The target was tRNA 2-thiouridine synthesizing protein A from Hyphomicrobiales.

Target sequence: MTTTILDLSGLKCPLPALKTRKALGGIAPGDRLEVRCTDPLALIDIPHLVNEMGYRLENTGRDGERSVFLIEKPADPA

Starting nanobody, numbered sequentially along the chain: QVQLVESGGGLVQAGGSLRLSCAASGSLSSNAIRGWYRQAPGKQRELVAAIYGDGYVKYADSVKGRFTLSRDNAKNTVYLQMNSLKPEDTAVYYCNVISYRLYWGQGTQVTVSS

Here is the predicted structure of the unmutated complex.
Amino acid sequence: MTTTILDLSGLKCPLPALKTRKALGGIAPGDRLEVRCTDPLALIDIPHLVNEMGYRLENTGRDGERSVFLIEKPADPA
Amino acid sequence: QVQLVESGGGLVQAGGSLRLSCAASGSLSSNAIRGWYRQAPGKQRELVAAIYGDGYVKYADSVKGRFTLSRDNAKNTVYLQMNSLKPEDTAVYYCNVISYRLYWGQGTQVTVSS
């Protein structure tokens, strides 16, 4: 199990969601993506994207001005 | 499953105050982010305020010093105290929760007359 960090600090809608979608497509099943963002709209867009893709939002958090989302790509697609 | 019930909206004169409430039913994670967003007709929704699991509150620049977001964990409720209201604050206000999923309230209209 590998966690990839994607720091999207400073990027604004729609870029955080677009880059997160691309990164999630590129990780292996069972791996995780940690998304860091500062755009207030990413608080809506990232959880919505995770649900739309059928992925799992495991945790939410904060690191200073950044919001942090831990996302898991399911290991078993069926 | 989480349900959100908003209350406290209405019509108020400029310079006045309103307090919005958002009660959550169901269990929230300890790290859940709770907040308020607003949308005026023809405009993109925007953040008003969000409170993180550690108690930190992020405010939109347009409301800093006038609005205060607070949380009552015993009642599973967040409050938005809106002071010094301006006509520009007129919008539908939506509360939300980010836990393992994103949940929205139905929205409450706030109208500020000049």

Nothing was measured at the bench: all structures and effects on binding were predicted by a model.

The first design made the mutation Y52->L in the binder's CDR2, where the tyrosine lay against target R62 and hydrogen-bonded to target S67. With this change, the prediction left the incumbent, the best design so far, as much the better binder. The model could not place the variant reliably on the target. Leucine is hydrophobic but has neither a flat ring nor a hydroxyl, and either loss could have mattered.

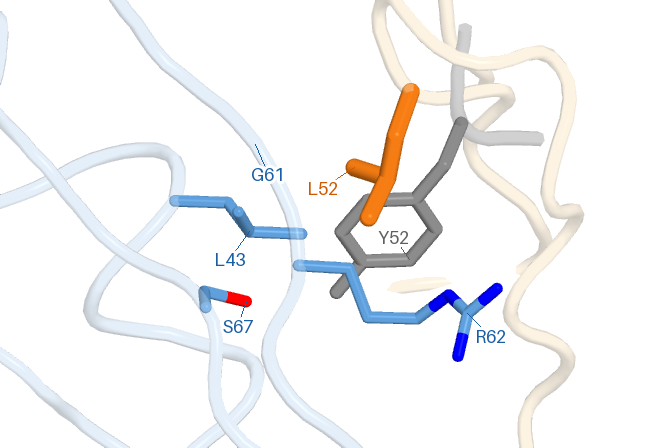
Y52->L beside target L43, G61, R62 and S67, with the old side chain in gray, the new one in orange and target residues in blue. Each close-up shows one of several predicted models, with close polar atoms joined by dashes; some don't hold up in repeat predictions, and the text doesn't count them.

L102->G removed a CDR3 side chain that rested on I44, in a target helix. Checked in silico, it looked like a downgrade. The glycine only grazed target P47, so the likely cost was lost hydrophobic cover over I44, perhaps along with a floppier loop.

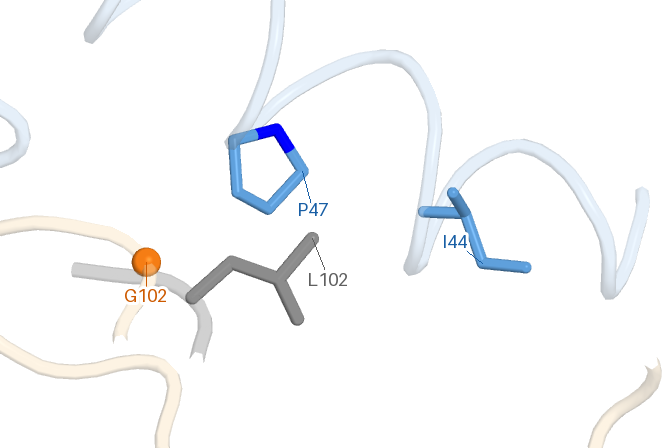
L102->G with target I44 and P47.

I98->F changed another CDR3 residue, one that sat against L43 and P47 of the same target helix. From what the model said, it likely diminished binding sharply. No dependable pose emerged, which suggested that a rigid ring did not fit where the smaller isoleucine had.

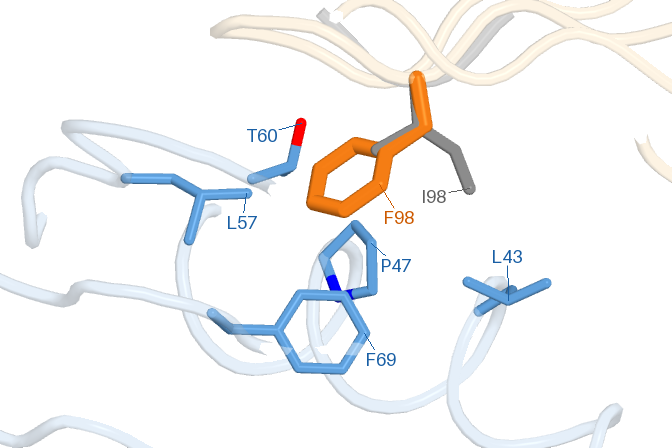
I98->F among target L43, P47, L57, T60 and F69.

Y52->S returned to the binder tyrosine that touched target R62 and S67. Set against the incumbent, it was computed to be far worse, and its placement was uncertain. Serine keeps a hydroxyl but holds it close to the backbone, probably too far from S67 and with no ring to lay against R62.

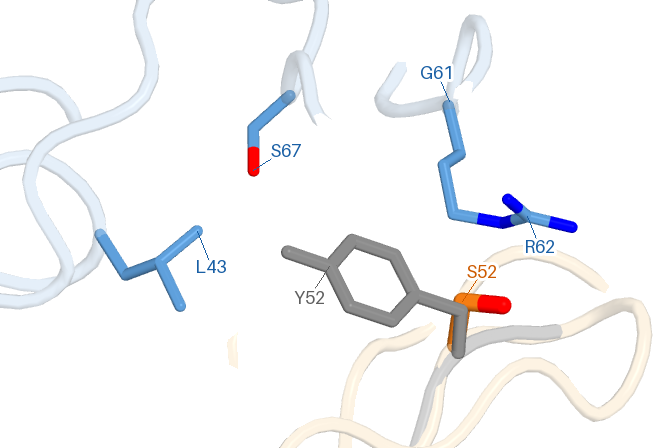
Y52->S laid onto the earlier design's pose, with target L43, G61, R62 and S67.

Y56->L altered a second CDR2 tyrosine that leaned on target R62. Introduced into the binder, it lowered the predicted affinity. Leucine still touched R62, while binder N31 gained a hydrogen bond to the backbone of target T60 and binder L102 reached target H48. These additions did not compensate, possibly because an aromatic face suits arginine's flat, charged end better than an aliphatic group does.

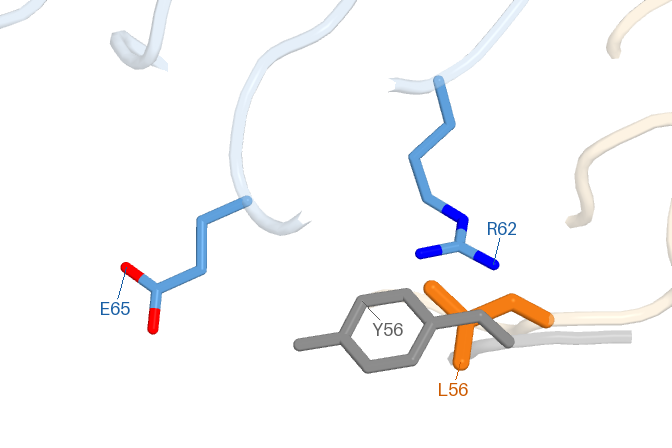
Y56->L with target R62 and E65.

I98->W put the largest side chain in place of the binder isoleucine that met target L43 and P47. The modelled complex weakened greatly as a result, and no trustworthy pose remained. Together with the phenylalanine result, this pointed to limited room at position 98.

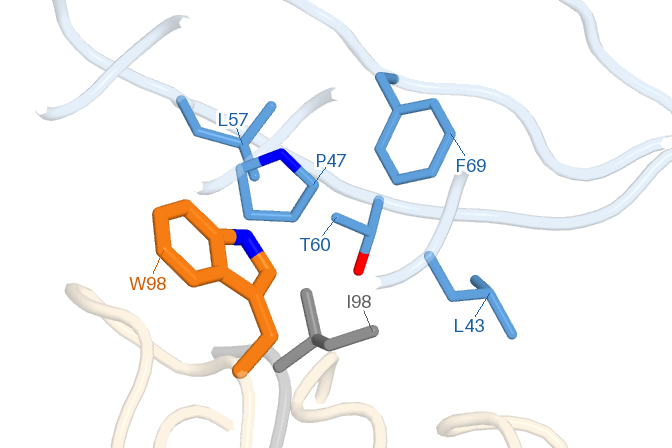
I98->W among target L43, P47, L57, T60 and F69.

D54->W replaced the CDR2 aspartate that formed a salt bridge with target R62. The incumbent was predicted to outperform this design by a wide margin. The model settled on no clear binding arrangement. Tryptophan can stack on arginine, but here it removed the complementary charge and added considerable bulk, and either could have been responsible.

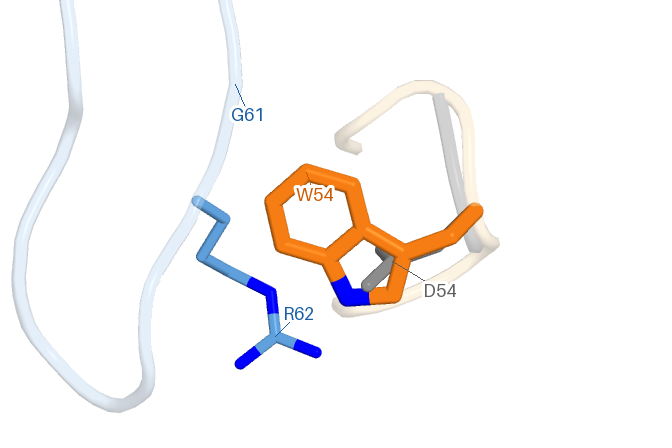
D54->W laid onto the earlier design's pose, with target G61 and R62.

N31->W changed a CDR1 residue that hydrogen-bonded to target N59 and, through its own backbone, to target T60. In silico it looked like an upgrade, and it became the incumbent. The tryptophan spread along the target strand over L57, E58, N59 and T60, keeping the backbone bond. Binder L47, Y52 and Y100 also picked up contacts with target L43, G61 and R56, respectively. Broad coverage of the strand was apparently worth more than the asparagine's side-chain hydrogen bond.

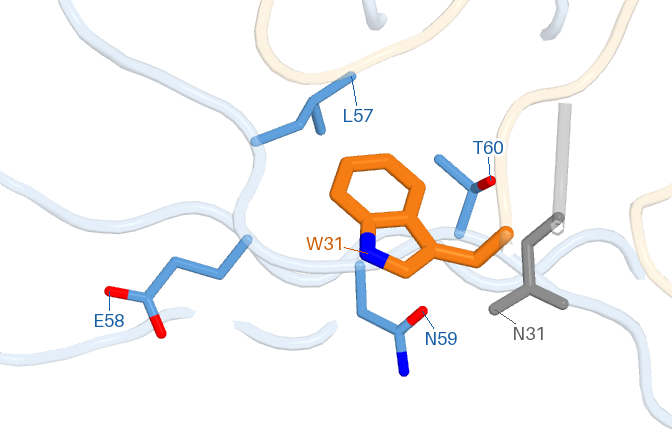
N31->W along target L57, E58, N59 and T60.

W31->F + Y52->E changed both that tryptophan on the target strand and the binder tyrosine, which now touched target G61 as well as R62 and S67. According to the model, the pair likely cut binding severely, and the pose could not be defined. Glutamate might in principle have paired with R62, but losing Y52 had already proved costly alone. That loss could account for the result, leaving the effect of F31 unknown.

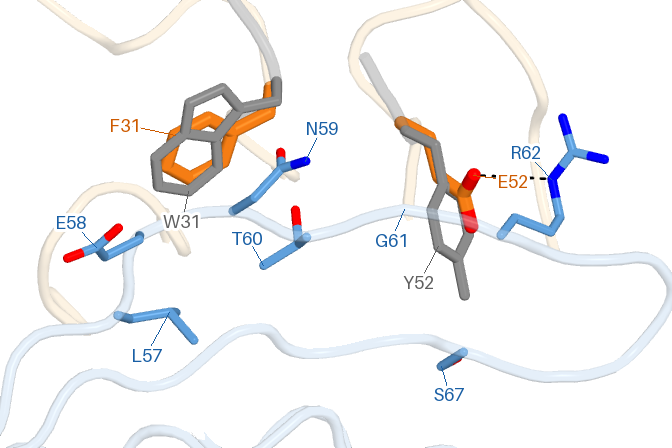
W31->F + Y52->E with target L57 through R62 and S67.

Y56->R + K58->L replaced the CDR2 tyrosine lying on target R62 and a nearby binder lysine that only brushed target T38 and E65. The computed comparison with the incumbent came out worse. The new arginine still touched R62, putting two positive charges close together, and the leucine made only marginal contact with target L43. Binder W31 gained a hydrogen bond to the backbone of target E58. Charge repulsion was a plausible cause, although the two mutations were not separated.

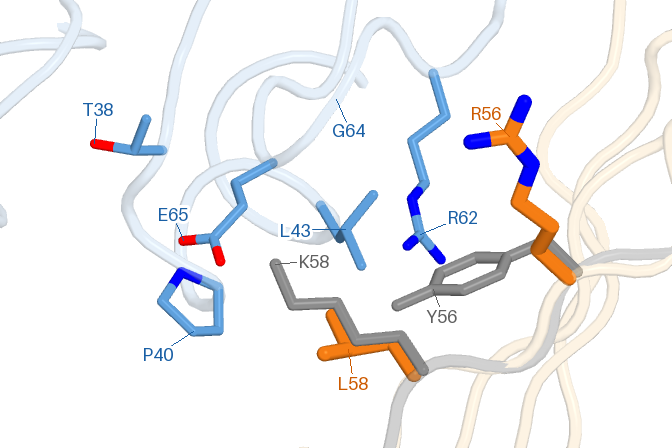
Y56->R + K58->L with target T38, P40, L43, R62, G64 and E65.

Y56->M + S99->K changed the same binder tyrosine on target R62, along with a CDR3 serine at the fringe of target L57. Together they gave a much lower predicted affinity. Methionine still met R62, and lysine remained barely in reach of L57. Binder R101 traded a hydrogen bond to the backbone of target Y55 for one to target N51, while binder W31 lost target L57 and binder L102 lost target H48. The missing ring at 56 may have contributed, but these modest shifts did not explain so large a drop.

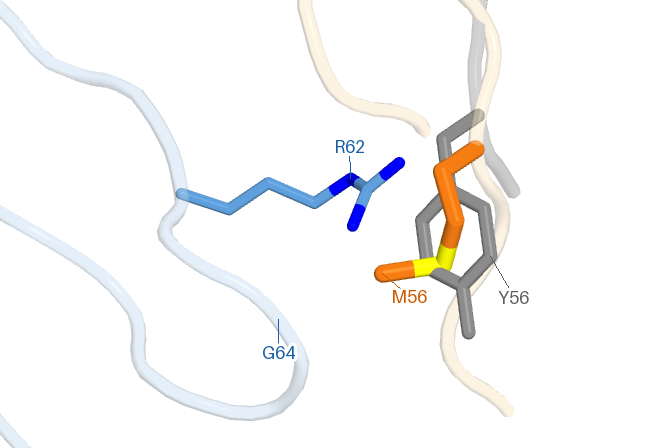
Y56->M with target R62 and G64.

Y56->W enlarged the binder ring that rested on target R62. Owing to this mutation, the modelled complex strengthened, and the design took over as incumbent, now carrying W31 and W56. The tryptophan kept R62 and extended to E65 in the adjoining target loop. Since the designs with leucine, arginine or methionine here had all fallen behind, the position seemed to reward a wide aromatic surface.

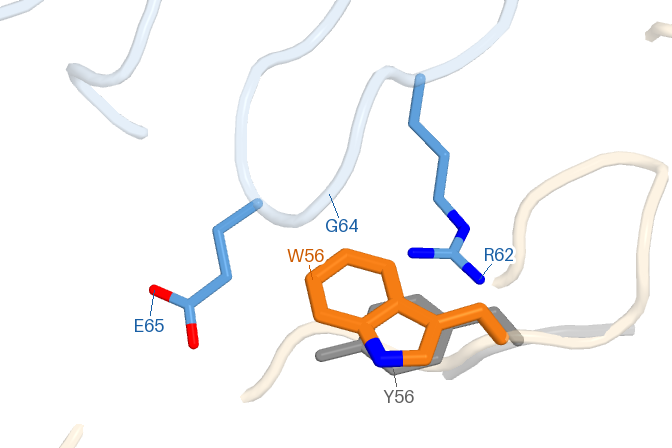
Y56->W with target R62, G64 and E65.

Y52->G stripped away the binder side chain that contacted target G61, R62 and S67. The incumbent remained by far the better predicted binder, and the variant had no credible pose. Even with both new tryptophans present, the interface apparently could not spare this tyrosine's packing and hydrogen bond.

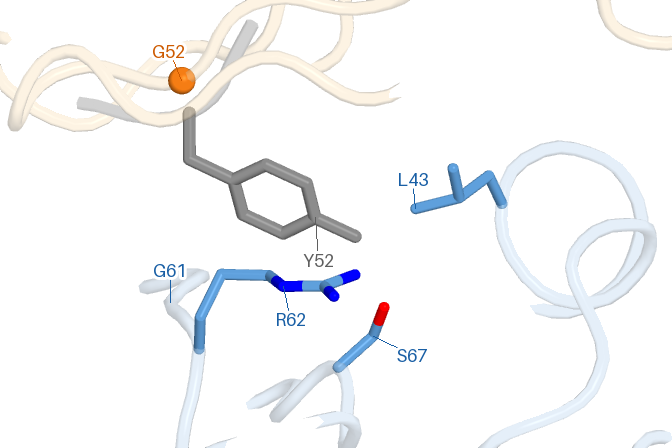
Y52->G with target L43, G61, R62 and S67.

L102->E changed the CDR3 leucine, which in the incumbent lay on target P47 and H48 and made a backbone hydrogen bond to target N51. Checked by computation, it looked like a major downgrade. The model could not dock it with confidence. A carboxylate is costly to remove from water, and this largely nonpolar part of the helix probably offered too little in return.

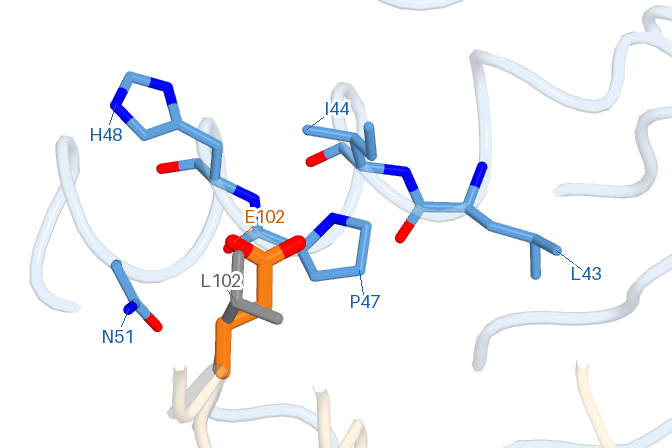
L102->E laid onto the earlier design's pose, with target L43, I44, P47, H48 and N51.

I33->V + I98->L altered a CDR1 isoleucine touching target T60 and the CDR3 isoleucine on target L43 and P47. The model indicated that the pair likely enhanced binding, so both were carried forward in the new incumbent. V33 kept T60, while L98 gave up L43 and bridged from P47 on the target helix to L57 and T60 on the strand. Binder L102 settled on target I44 again. Binder W31 lost its backbone bond to T60, and binder L47 and Y100 lost target L43 and R56, respectively. Leucine has isoleucine's volume with different branching, so a better fit of shape was plausible, but neither mutation could be credited alone.

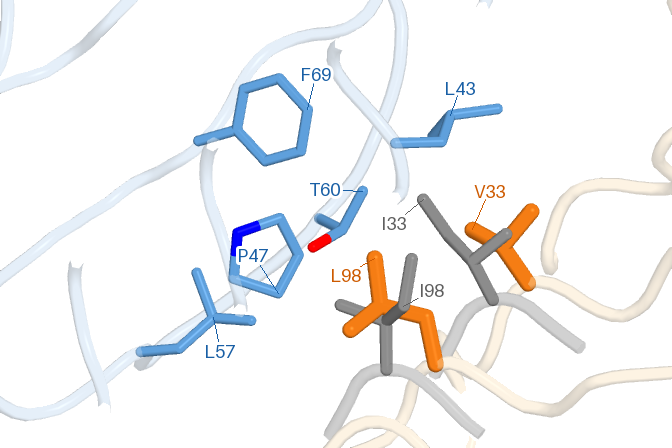
I33->V + I98->L among target L43, P47, L57, T60 and F69.

W31->N restored the starting residue where the binder tryptophan now covered target E58, N59 and T60. Relative to the incumbent, predicted binding was worse. Asparagine recovered its hydrogen bond to N59, and binder V33 and Y100 gained target L43 and E58, respectively, but binder Y52 lost target G61. This reversal supported the inference that covering the strand mattered more than the polar contact.

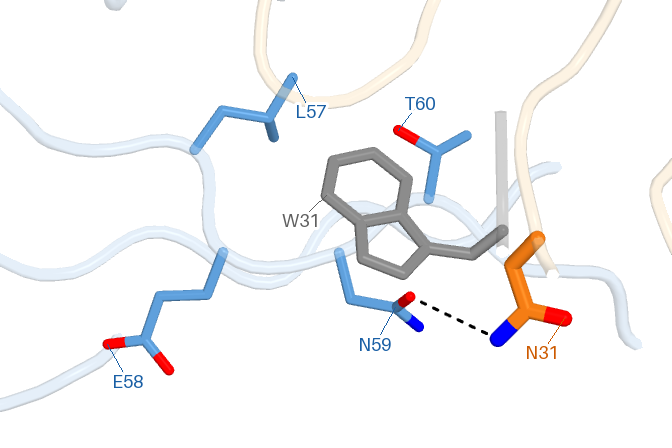
W31->N along target L57, E58, N59 and T60.

Y52->Q put an amide in place of the binder ring that met target G61, R62 and S67. In the binder, it severely compromised the expected affinity and left the pose unresolved. Glutamine offers length and hydrogen bonding, so the result suggested that those were insufficient without tyrosine's rigid aromatic shape.

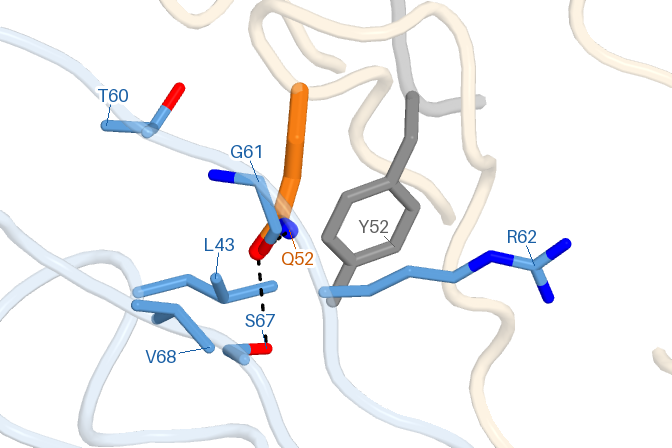
Y52->Q with target L43, T60, G61, R62, S67 and V68.

Y100->L + L102->I changed a CDR3 tyrosine that skimmed target L57 and E58, and the binder leucine on target I44. With both mutations, the computed complex weakened. L100 stayed only loosely near L57, I102 still rested on I44, and binder W31 regained target L57. The contacts gave no clear reason for the decline, nor showed which mutation caused it.

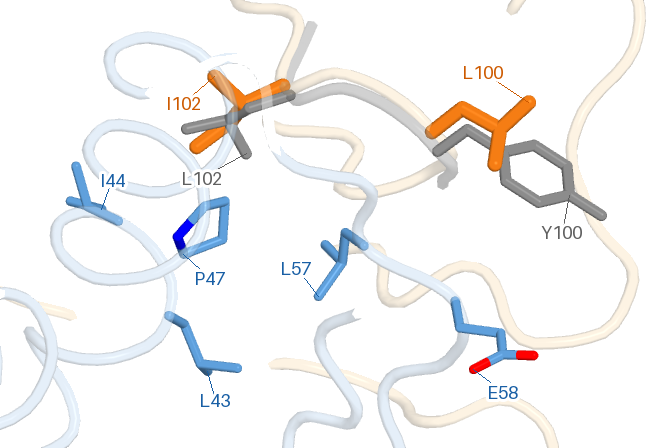
Y100->L + L102->I with target L43, I44, P47, L57 and E58.

W31->H + K58->N replaced the binder tryptophan over target E58, N59 and T60, and the binder lysine, which by now hydrogen-bonded to the backbone of target E65. The prediction kept the incumbent as the better binder. Histidine touched only N59, and the asparagine lost the E65 bond and barely reached target P40. Binder V33 gained target L43, while binder Y52 lost target G61. Both smaller side chains gave up contacts, so either or both may have contributed.

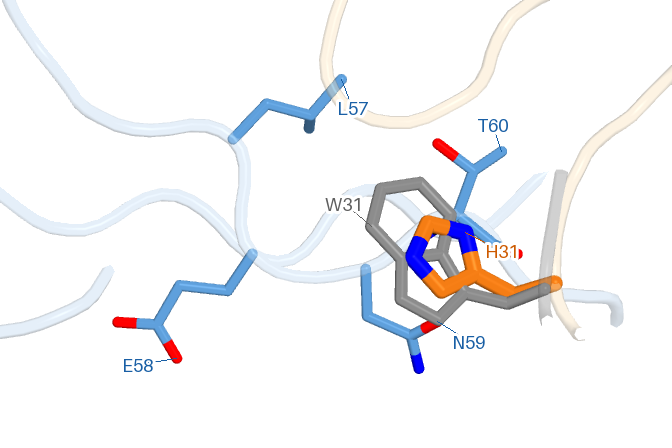
W31->H along target L57, E58, N59 and T60.

The best design overall therefore carried N31->W + I33->V + Y56->W + I98->L. It was predicted to bind far better than the starting nanobody, with a confidently modelled interface.

Final sequence: QVQLVESGGGLVQAGGSLRLSCAASGSLSSWAVRGWYRQAPGKQRELVAAIYGDGWVKYADSVKGRFTLSRDNAKNTVYLQMNSLKPEDTAVYYCNVLSYRLYWGQGTQVTVSS

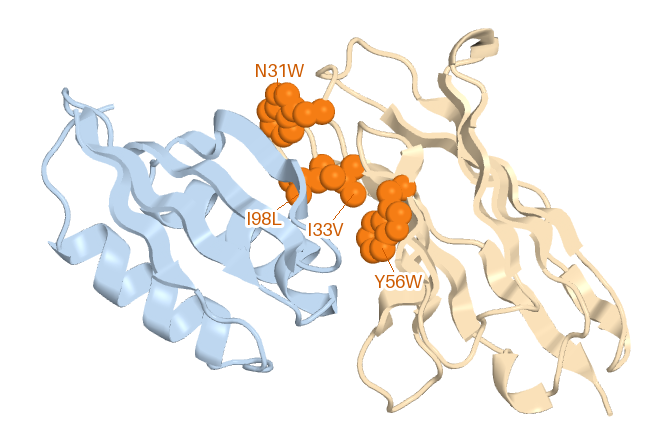
The final complex, with the target in pale blue, the binder in pale orange and the side chains that differ from the start as orange spheres.

Taken together, the predictions favored a binder that surrounded target R62 with aromatic rings and a negative charge. Binder Y52 lay on G61 and R62 and hydrogen-bonded to S67, and no design that replaced it kept a reliable pose. Binder D54 supplied the salt bridge, tryptophan did best at binder position 56 by covering both R62 and E65, and binder K58 reached the E65 backbone. Along the target strand from E58 to T60, the model preferred a broad tryptophan at binder position 31, with V33 also touching T60.

On the target's helical side, the predictions favored hydrophobic side chains of fitting size. Binder L98 spanned target P47, L57 and T60, and binder L102 covered target I44. The binder's framework added Y37 and W104 on I44 and L47 on target P40, though these were never varied. The changes to avoid, by the same predictions, were replacing Y52, trading D54 for a bulky neutral residue, removing the ring at 56 or shrinking the one at 31, forcing an aromatic ring into 98, and putting glycine or a negative charge at 102.